Edits to a minibinder against GlcG

Target, the GlcG protein from Actinomycetes: MSADEILVTAAEAQGIVDRALAYRAEQGFNPMTVAVLDLGGRPILVKREDGCGFLRVDIAIGKANGALGFGLNSRALAERAELLPNFMAAVASLAPGGVVPAAGGILLRPGPDGRVVGAVGVSGDTSDNDEACVVHALRGTRFADDGH

Starting binder: SEIKFSITIYLEKDGKEKTIKFPNVAKDEKKQEKIIKTVRDLMEGFAKNMGYESVKLEVFDKDEEDN

The predicted pose of the binder on its target:
């Protein structure tokens, strides 16, 4: 089995969480929750910083889970949702684990042609700042993408 | 002259069907077509990723829905 076929490991999830939260602190963003989900939407690792509200856990998970369900990063899902104000409410009952159509959820692919092997979601500051933490955390990993 | 319509989505898995229906409004036919395409693309991806075996989309205008 090639490295591109290996699922997200606990060590990789820990690295993503640590780098995302280090960047959060460097930038002076509000406390965050980072969630790393496997392909099935089950948490591998979830970390909520002190001072981050407990509902941010559900939001971070929902960004990642929604990305897995629709096959789109949560920013792309948010852009489509702008055309469809009733759609997300209508589909909510079909998506156990939630769907949050806002930036900060990114699919984990080993390379641009790689299949999805998991997802990361972040909540705590603005959606753009949440996403910036994920993008930073993925740099230099097999999940880095120049166009994500 | 807004276009009022609804979209019904039928999802099938393991011999069971789930249906969602929701109203839409479009300013013209071009916007309506964009909404329908966006829903179709989203639901085809959703069905694939969530393991649904089939997905079907139907569009009803307001007059047909009222009948």
């Amino acid at each position: 089995m090639s490295a591109d076929e290996i699922l997200v490991t606990a060590a990789e999830a820990q690295g993503i969480v640590d780098r995302a939260l280090a960047y959060r602190a460097e930038q002076g963003f509000n406390p965050m929750t980072v969630a790393v989900l496997d392909l099935g939407g089950r948490p591998i690792l979830v970390k909520r910083e002190d001072g981050c509200g407990f509902l941010r856990v559900d939001i971070a998970i929902g960004k990642a889970n929604g990305a897995l369900g629709f096959g789109l990063n949560s920013r792309a899902l948010a852009e489509r949702a702008e055309l469809l104000p009733n759609f997300m409410a209508a589909v909510a009952s079909l998506a156990p684990g939630g769907v949050v159509p806002a930036a900060g959820g990114i699919l984990l692919r080993p390379g641009p042609d790689g299949r999805v092997v998991g997802a990361v979601g972040v909540s705590g500051d603005t959606s753009d700042n949440d996403e910036a933490c994920v993008v930073h955390a993925l740099r230099g990993t097999r999940f880095a993408d120049d166009g994500h | 002259s807004e276009i009022k319509f609804s979209i019904t989505i039928y999802l099938e898995k393991d011999g069971k069907e789930k249906t969602i229906k929701f109203p839409n409004v479009a300013k013209d036919e071009k916007k309506q077509e964009k909404i329908i395409k966006t829903v179709r693309d989203l639901m085809e991806g959703f069905a694939k990723n969530m393991g649904y075996e089939s997905v079907k989309l139907e569009v009803f205008d307001k007059d047909e829905e009222d009948n």

All structures and binding effects described here are computed predictions, and none is an experimental finding.

1. Would I regret ordering the starting binder with K18R, F22M, M43L and F46H? Prediction: Probably; modelled binding gets far worse. In the starting design, binder F22 and M43 meet target F87, K18 meets target L94, and F46 spans target F70 and L94. The variant cannot be placed reliably, so weakened hydrophobic packing is only an inference. The starting design is the current lead.

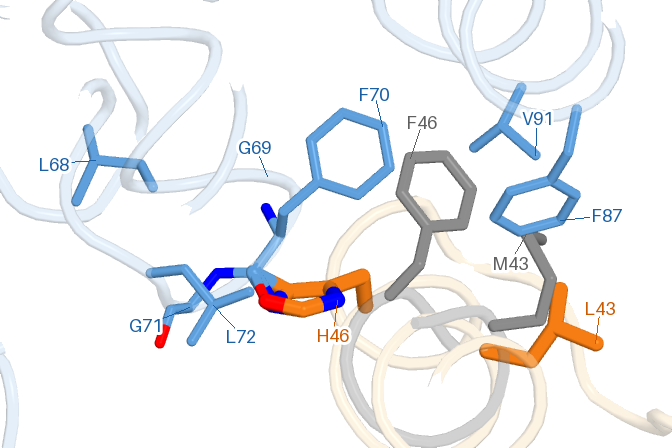
F46H and M43L near target F70, F87 and V91, with old side chains gray, new ones orange and target residues blue. The close-ups each come from a single predicted structure, whose polar contacts are dashed; the description keeps to bonds found in a majority of the models.

2. Is the set K18H, I20K and M50F affinity-enhancing, affinity-reducing or affinity-neutral? Prediction: Strongly affinity-reducing. Binder I20 rests on target A90, V91 and L94; lysine gives up V91 and hydrogen-bonds to target S93. Binder H18 keeps target L94, and F50 adds target A95. A charge on this nonpolar patch may cost more than the new contacts return.

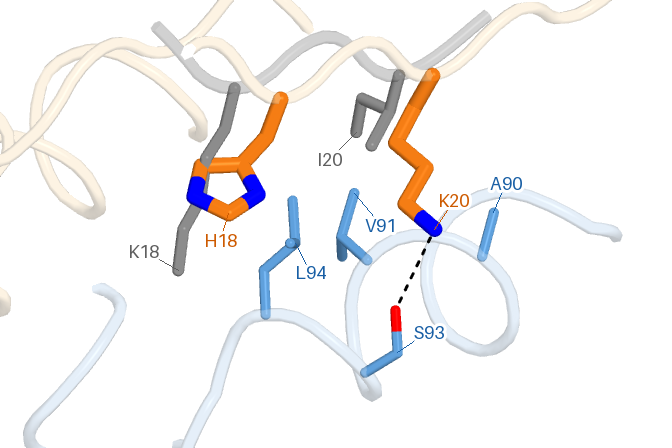
I20K and K18H beside target A90, V91, S93 and L94.

3. Any binding penalty from N24E, E29K, M50F and E53D? Prediction: Yes, a penalty. Binder F50 keeps methionine's contact with target G69, E24 only grazes the target, and positions 29 and 53 make no lasting contact. Elsewhere, some packing on target L83 and R80 goes, while contacts with target F87 and L68 appear. These mixed changes offer no clear explanation.

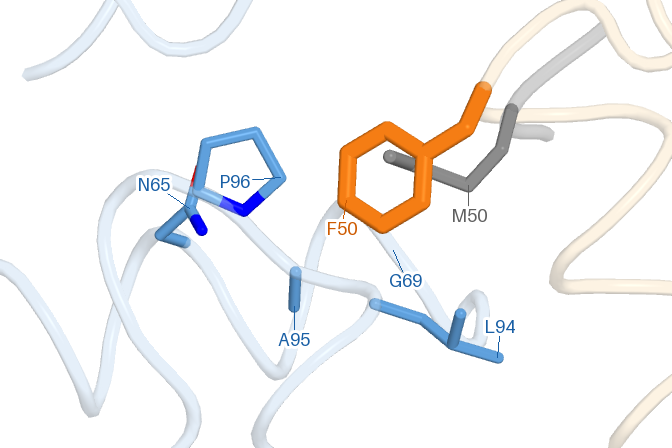
M50F near target G69, L94 and A95.

4. Are V39N, L42I and M50F edits I'd regret ordering? Prediction: Probably; expected binding falls steeply. In the current lead, V39 touches target L84 and F87, L42 touches target F70, R80 and F87, and M50 touches target G69. No dependable arrangement emerges for the variant. Polar asparagine and a differently branched isoleucine plausibly spoil the fit around target F87.

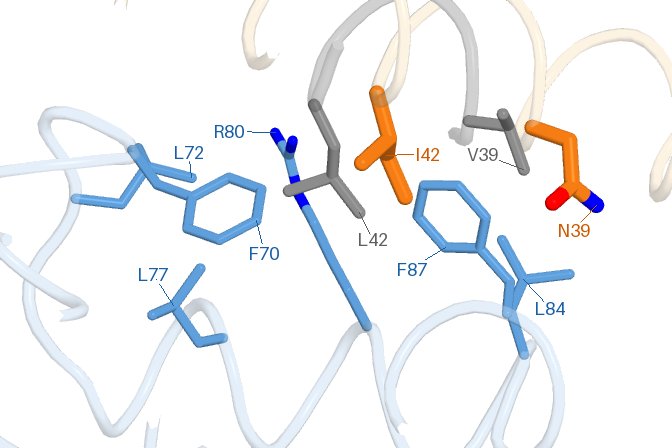
L42I and V39N near target F70, R80, L84 and F87.

5. Do L11V, I20V and G45P together enhance affinity, reduce it or leave it alone? Prediction: They enhance it. Binder L11 only brushes target L94, whereas V11 packs against it. Binder V20 keeps target A90 and L94 but loses V91, and P45, like glycine, skims target G69 and F70. Binder N49 gains a hydrogen bond to the target L68 backbone, F46 reaches target G69, and M50 reaches target A95, although K34 and T38 release target L83 and R80. The smaller valines may let the binder settle differently. All three edits carry forward into the current lead.

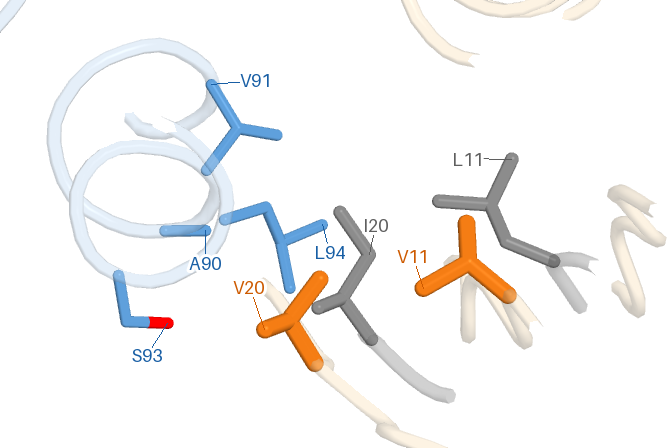
I20V and L11V beside target A90, V91 and L94.

6. Is there a binding penalty from F22Y, I35L, V39I and L42E? Prediction: Yes, a large one. Binder Y22 keeps phenylalanine's partners, but positions 35 and 39 loosen from target L84. Binder E42 forms a salt bridge with target R80 while losing target F70. The charge pair may not repay the cost of removing water from a carboxylate beside target F87.

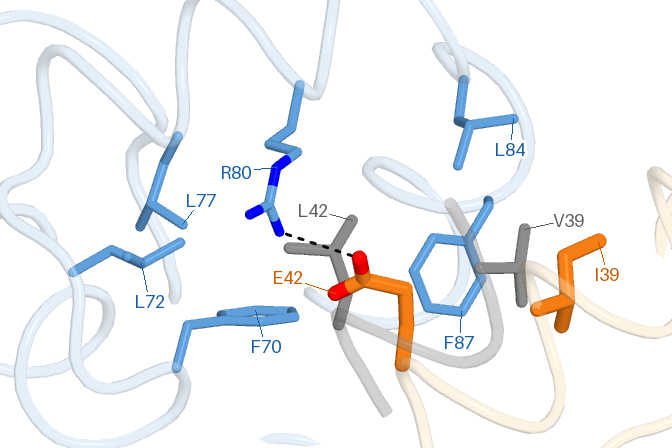
L42E and V39I near target F70, R80, L84 and F87.

7. Binding-wise, would I regret K18R, F22P and P45Q? Prediction: Probably; computed binding is much weaker. Binder R18 keeps target L94 and adds a hydrogen bond to the target S93 backbone, while position 45 stays marginal. Binder P22 retains target F87 and A90 but loses N86. Proline lacks both the aromatic ring and a backbone NH, so it may harm packing and strand structure alike.

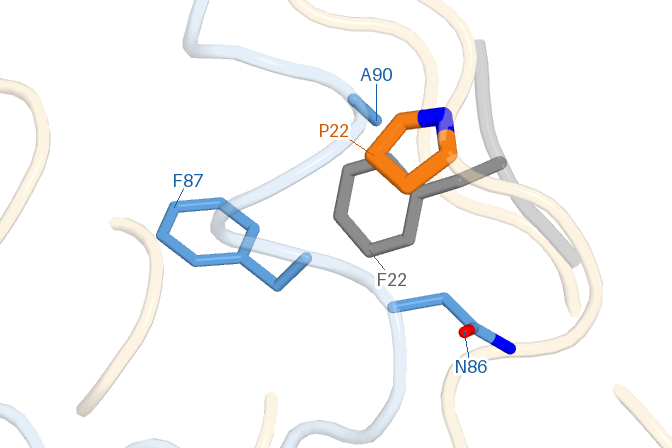
F22P beside target N86, F87 and A90.

8. How would you categorise K18I, L42V, F46I and N49Y: affinity-enhancing, reducing or neutral? Prediction: Sharply affinity-reducing. In the current lead, K18 and F46 touch target L94, L42 and F46 share target F70, and N49 hydrogen-bonds to the backbone of target L68 and G69. The variant's placement is uncertain, but shrinking two hydrophobic side chains and replacing the amide could undermine this patch.

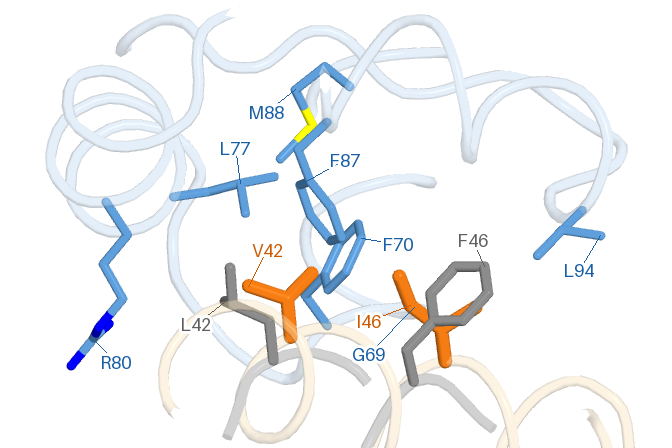
L42V and F46I, laid onto the earlier design's pose, near target F70, F87 and L94.

9. Do P23Y, N49M and Y52L carry a binding penalty? Prediction: Yes, a heavy one. Binder Y23 preserves the backbone hydrogen bond to target N86. Binder M49 trades hydrogen bonds to target L68 and G69 for packing on them and target L39, while L52 loses tyrosine's packing and hydrogen bond with target L94. These target backbone groups seem to need polar partners.

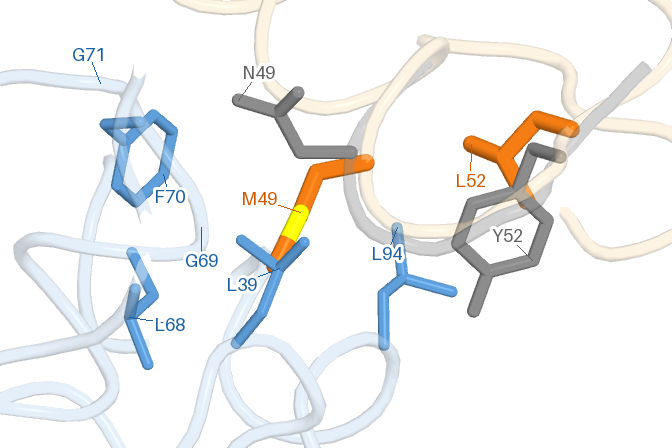
N49M and Y52L near target L39, L68, G69 and L94.

10. Is a binder with F22V, I35A and L42K something I'd regret ordering? Prediction: Probably; modelled binding drops greatly. The original side chains cover target N86, F87 and A90 (binder F22), target L84 (I35) and target F70, R80 and F87 (L42). Their replacements yield no trustworthy complex. Lost nonpolar bulk and a positive charge near target R80 are both plausible causes.

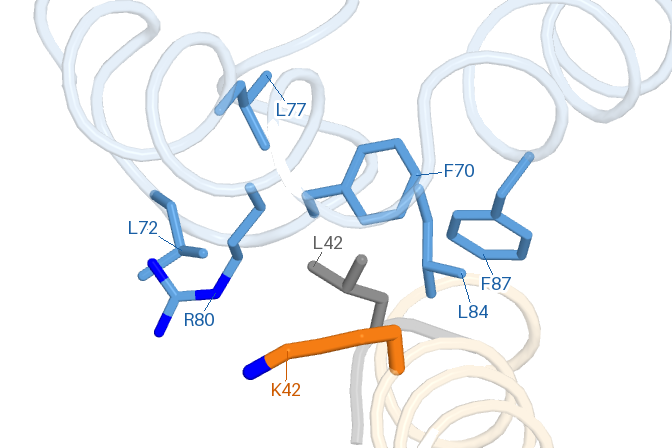
L42K beside target F70, R80 and F87.

11. Which category fits S1G, N24E, K31A and L57I: affinity-enhancing, reducing or neutral? Prediction: Affinity-enhancing. None of the original residues holds a steady target contact, and afterwards only E24 grazes target L84 and N86. Binder I9 gains target F87 and F46 gains target V91, while P23 and V39 lose packing on target N86 and L84, respectively. The benefit may be indirect, and N24E also appears in the unsuccessful trial 3. All four edits join the current lead.

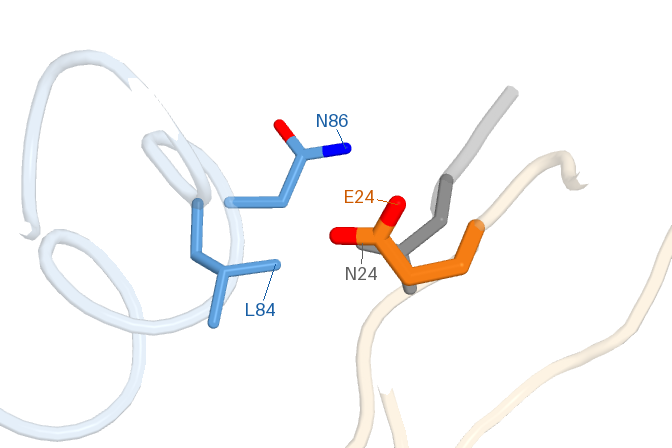
N24E near target L84 and N86.

12. Any cost to binding from V11T, I35V, L42R and F46Y? Prediction: Yes, a steep cost. Binder T11 and V35 keep their predecessors' partners. So does R42, but it brings positive charge close to target R80. Binder Y46 loses target L94 and A95, and M50 and Y52 also let go of that pair. Repulsion and an added hydroxyl in a nonpolar site may both contribute.

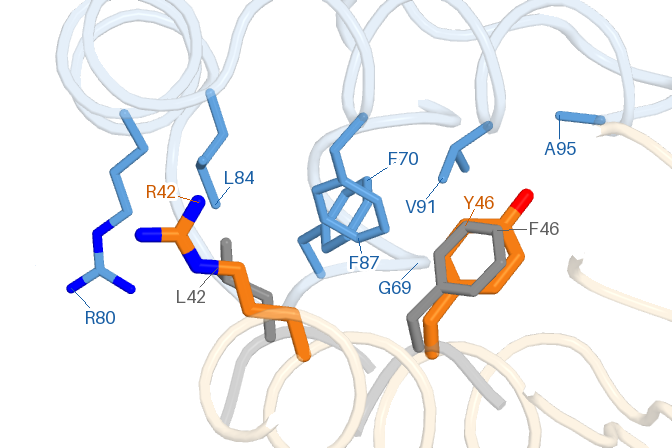
F46Y and L42R near target F70, R80, F87 and V91.

13. Would ordering I35W, L42K, P45T and N49E be cause for regret? Prediction: Probably; expected binding is far poorer. The edits replace binder residues that pack against target L84 (I35), cover target F70, R80 and F87 (L42), skim target G69 (P45) and bond to the target backbone (N49). The new contacts cannot be assigned confidently. Lysine may repel target R80, and charged glutamate cannot donate hydrogen bonds as asparagine does.

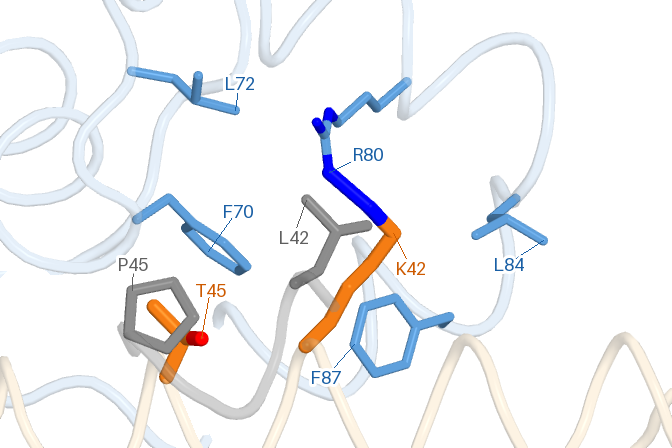
L42K and P45T near target F70, R80 and F87.

14. Should K18V, E24Q, T38I and M50I be classed as enhancing, reducing or neutral for affinity? Prediction: Affinity-reducing. Binder V18, I38 and I50 keep the earlier contacts with target L94, L84, G69 and A95, and position 24 remains peripheral. However, binder F46 loses target V91 and its backbone hydrogen bond with target G69. Branched isoleucine at position 50 might shift the helix, though this trial cannot isolate that.

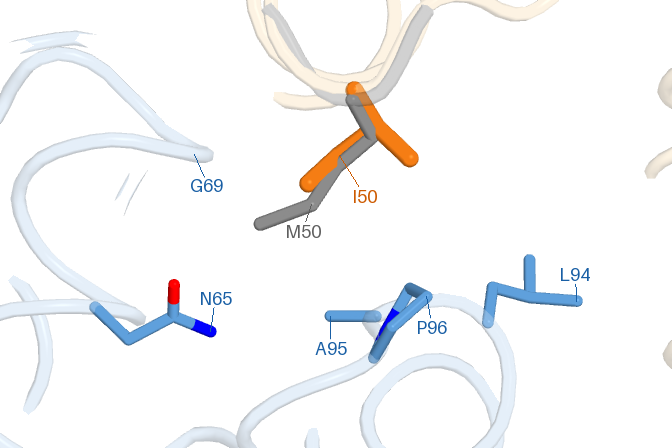
M50I beside target G69, L94 and A95.

15. Any binding penalty from F22L, P23V and L42F? Prediction: Yes, a severe one. Binder L22 keeps target F87 but loses N86 and A90, and V23 loses the backbone hydrogen bond to target N86. Binder F42 retains leucine's partners, yet F46 no longer hydrogen-bonds to target G69. Position 22 may now be too small and position 42 too bulky.

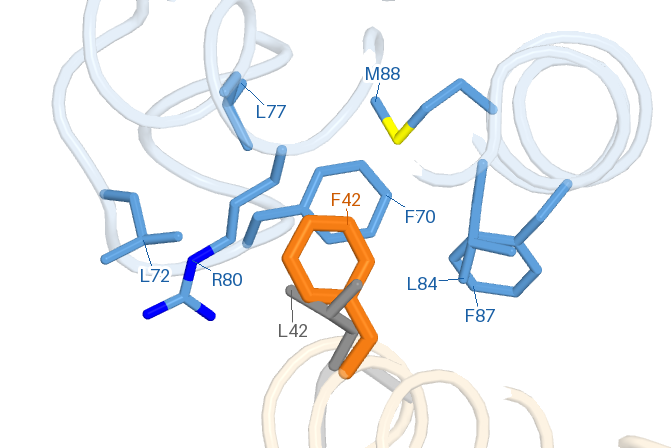
L42F near target F70, R80 and F87.

16. Would I regret ordering K37A, T38D and K56V? Prediction: Not really; computed binding is about unchanged. Binder positions 37 and 56 have no stable target contact before or after. Binder T38 packs against target L84, whereas D38 only brushes it, suggesting that this contact is dispensable. The current lead stays as it is.

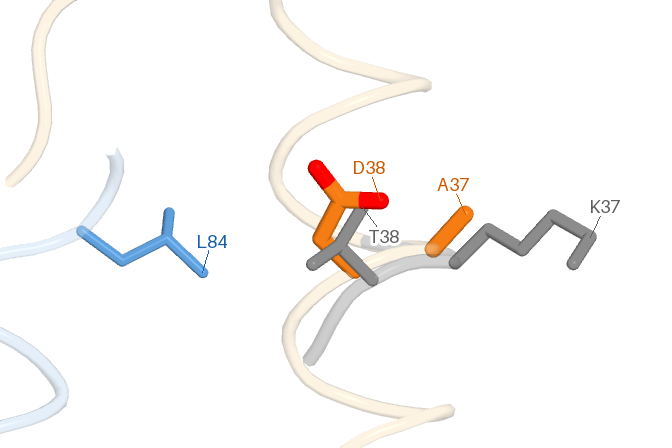
T38D and K37A near target L84.

The best design overall comes from trial 11 and carries S1G, L11V, I20V, N24E, K31A, G45P and L57I: GEIKFSITIYVEKDGKEKTVKFPEVAKDEKAQEKIIKTVRDLMEPFAKNMGYESVKIEVFDKDEEDN

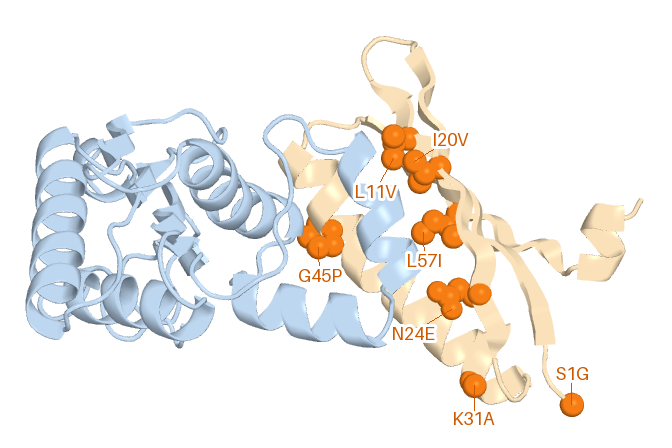
The whole final complex, with the target pale blue, the binder pale orange and side chains that differ from the start as orange spheres.

The predictions favor a closely fitted hydrophobic face over target F70, F87, A90, V91 and L94. Binder F22, L42 and F46 appear central, supported by I9, V39 and M43 on target F87, I35 on target L84, and small valines at 11 and 20 alongside K18 on target L94. At the rim, they favor flexible M50 and hydrogen-bonding groups: binder N49 for the backbone of target L68 and G69, Y52 for that of target L94, and the P23 backbone for target N86.

Every trial combines edits, so individual preferences remain inferences. Still, each set that replaces binder F22, L42, F46 or N49 is predicted to bind far worse. The predictions favor keeping both phenylalanines and the asparagine, and avoiding charge or altered shape at 42, charge at 20, and the exchange of rim hydrogen bonds for nonpolar side chains.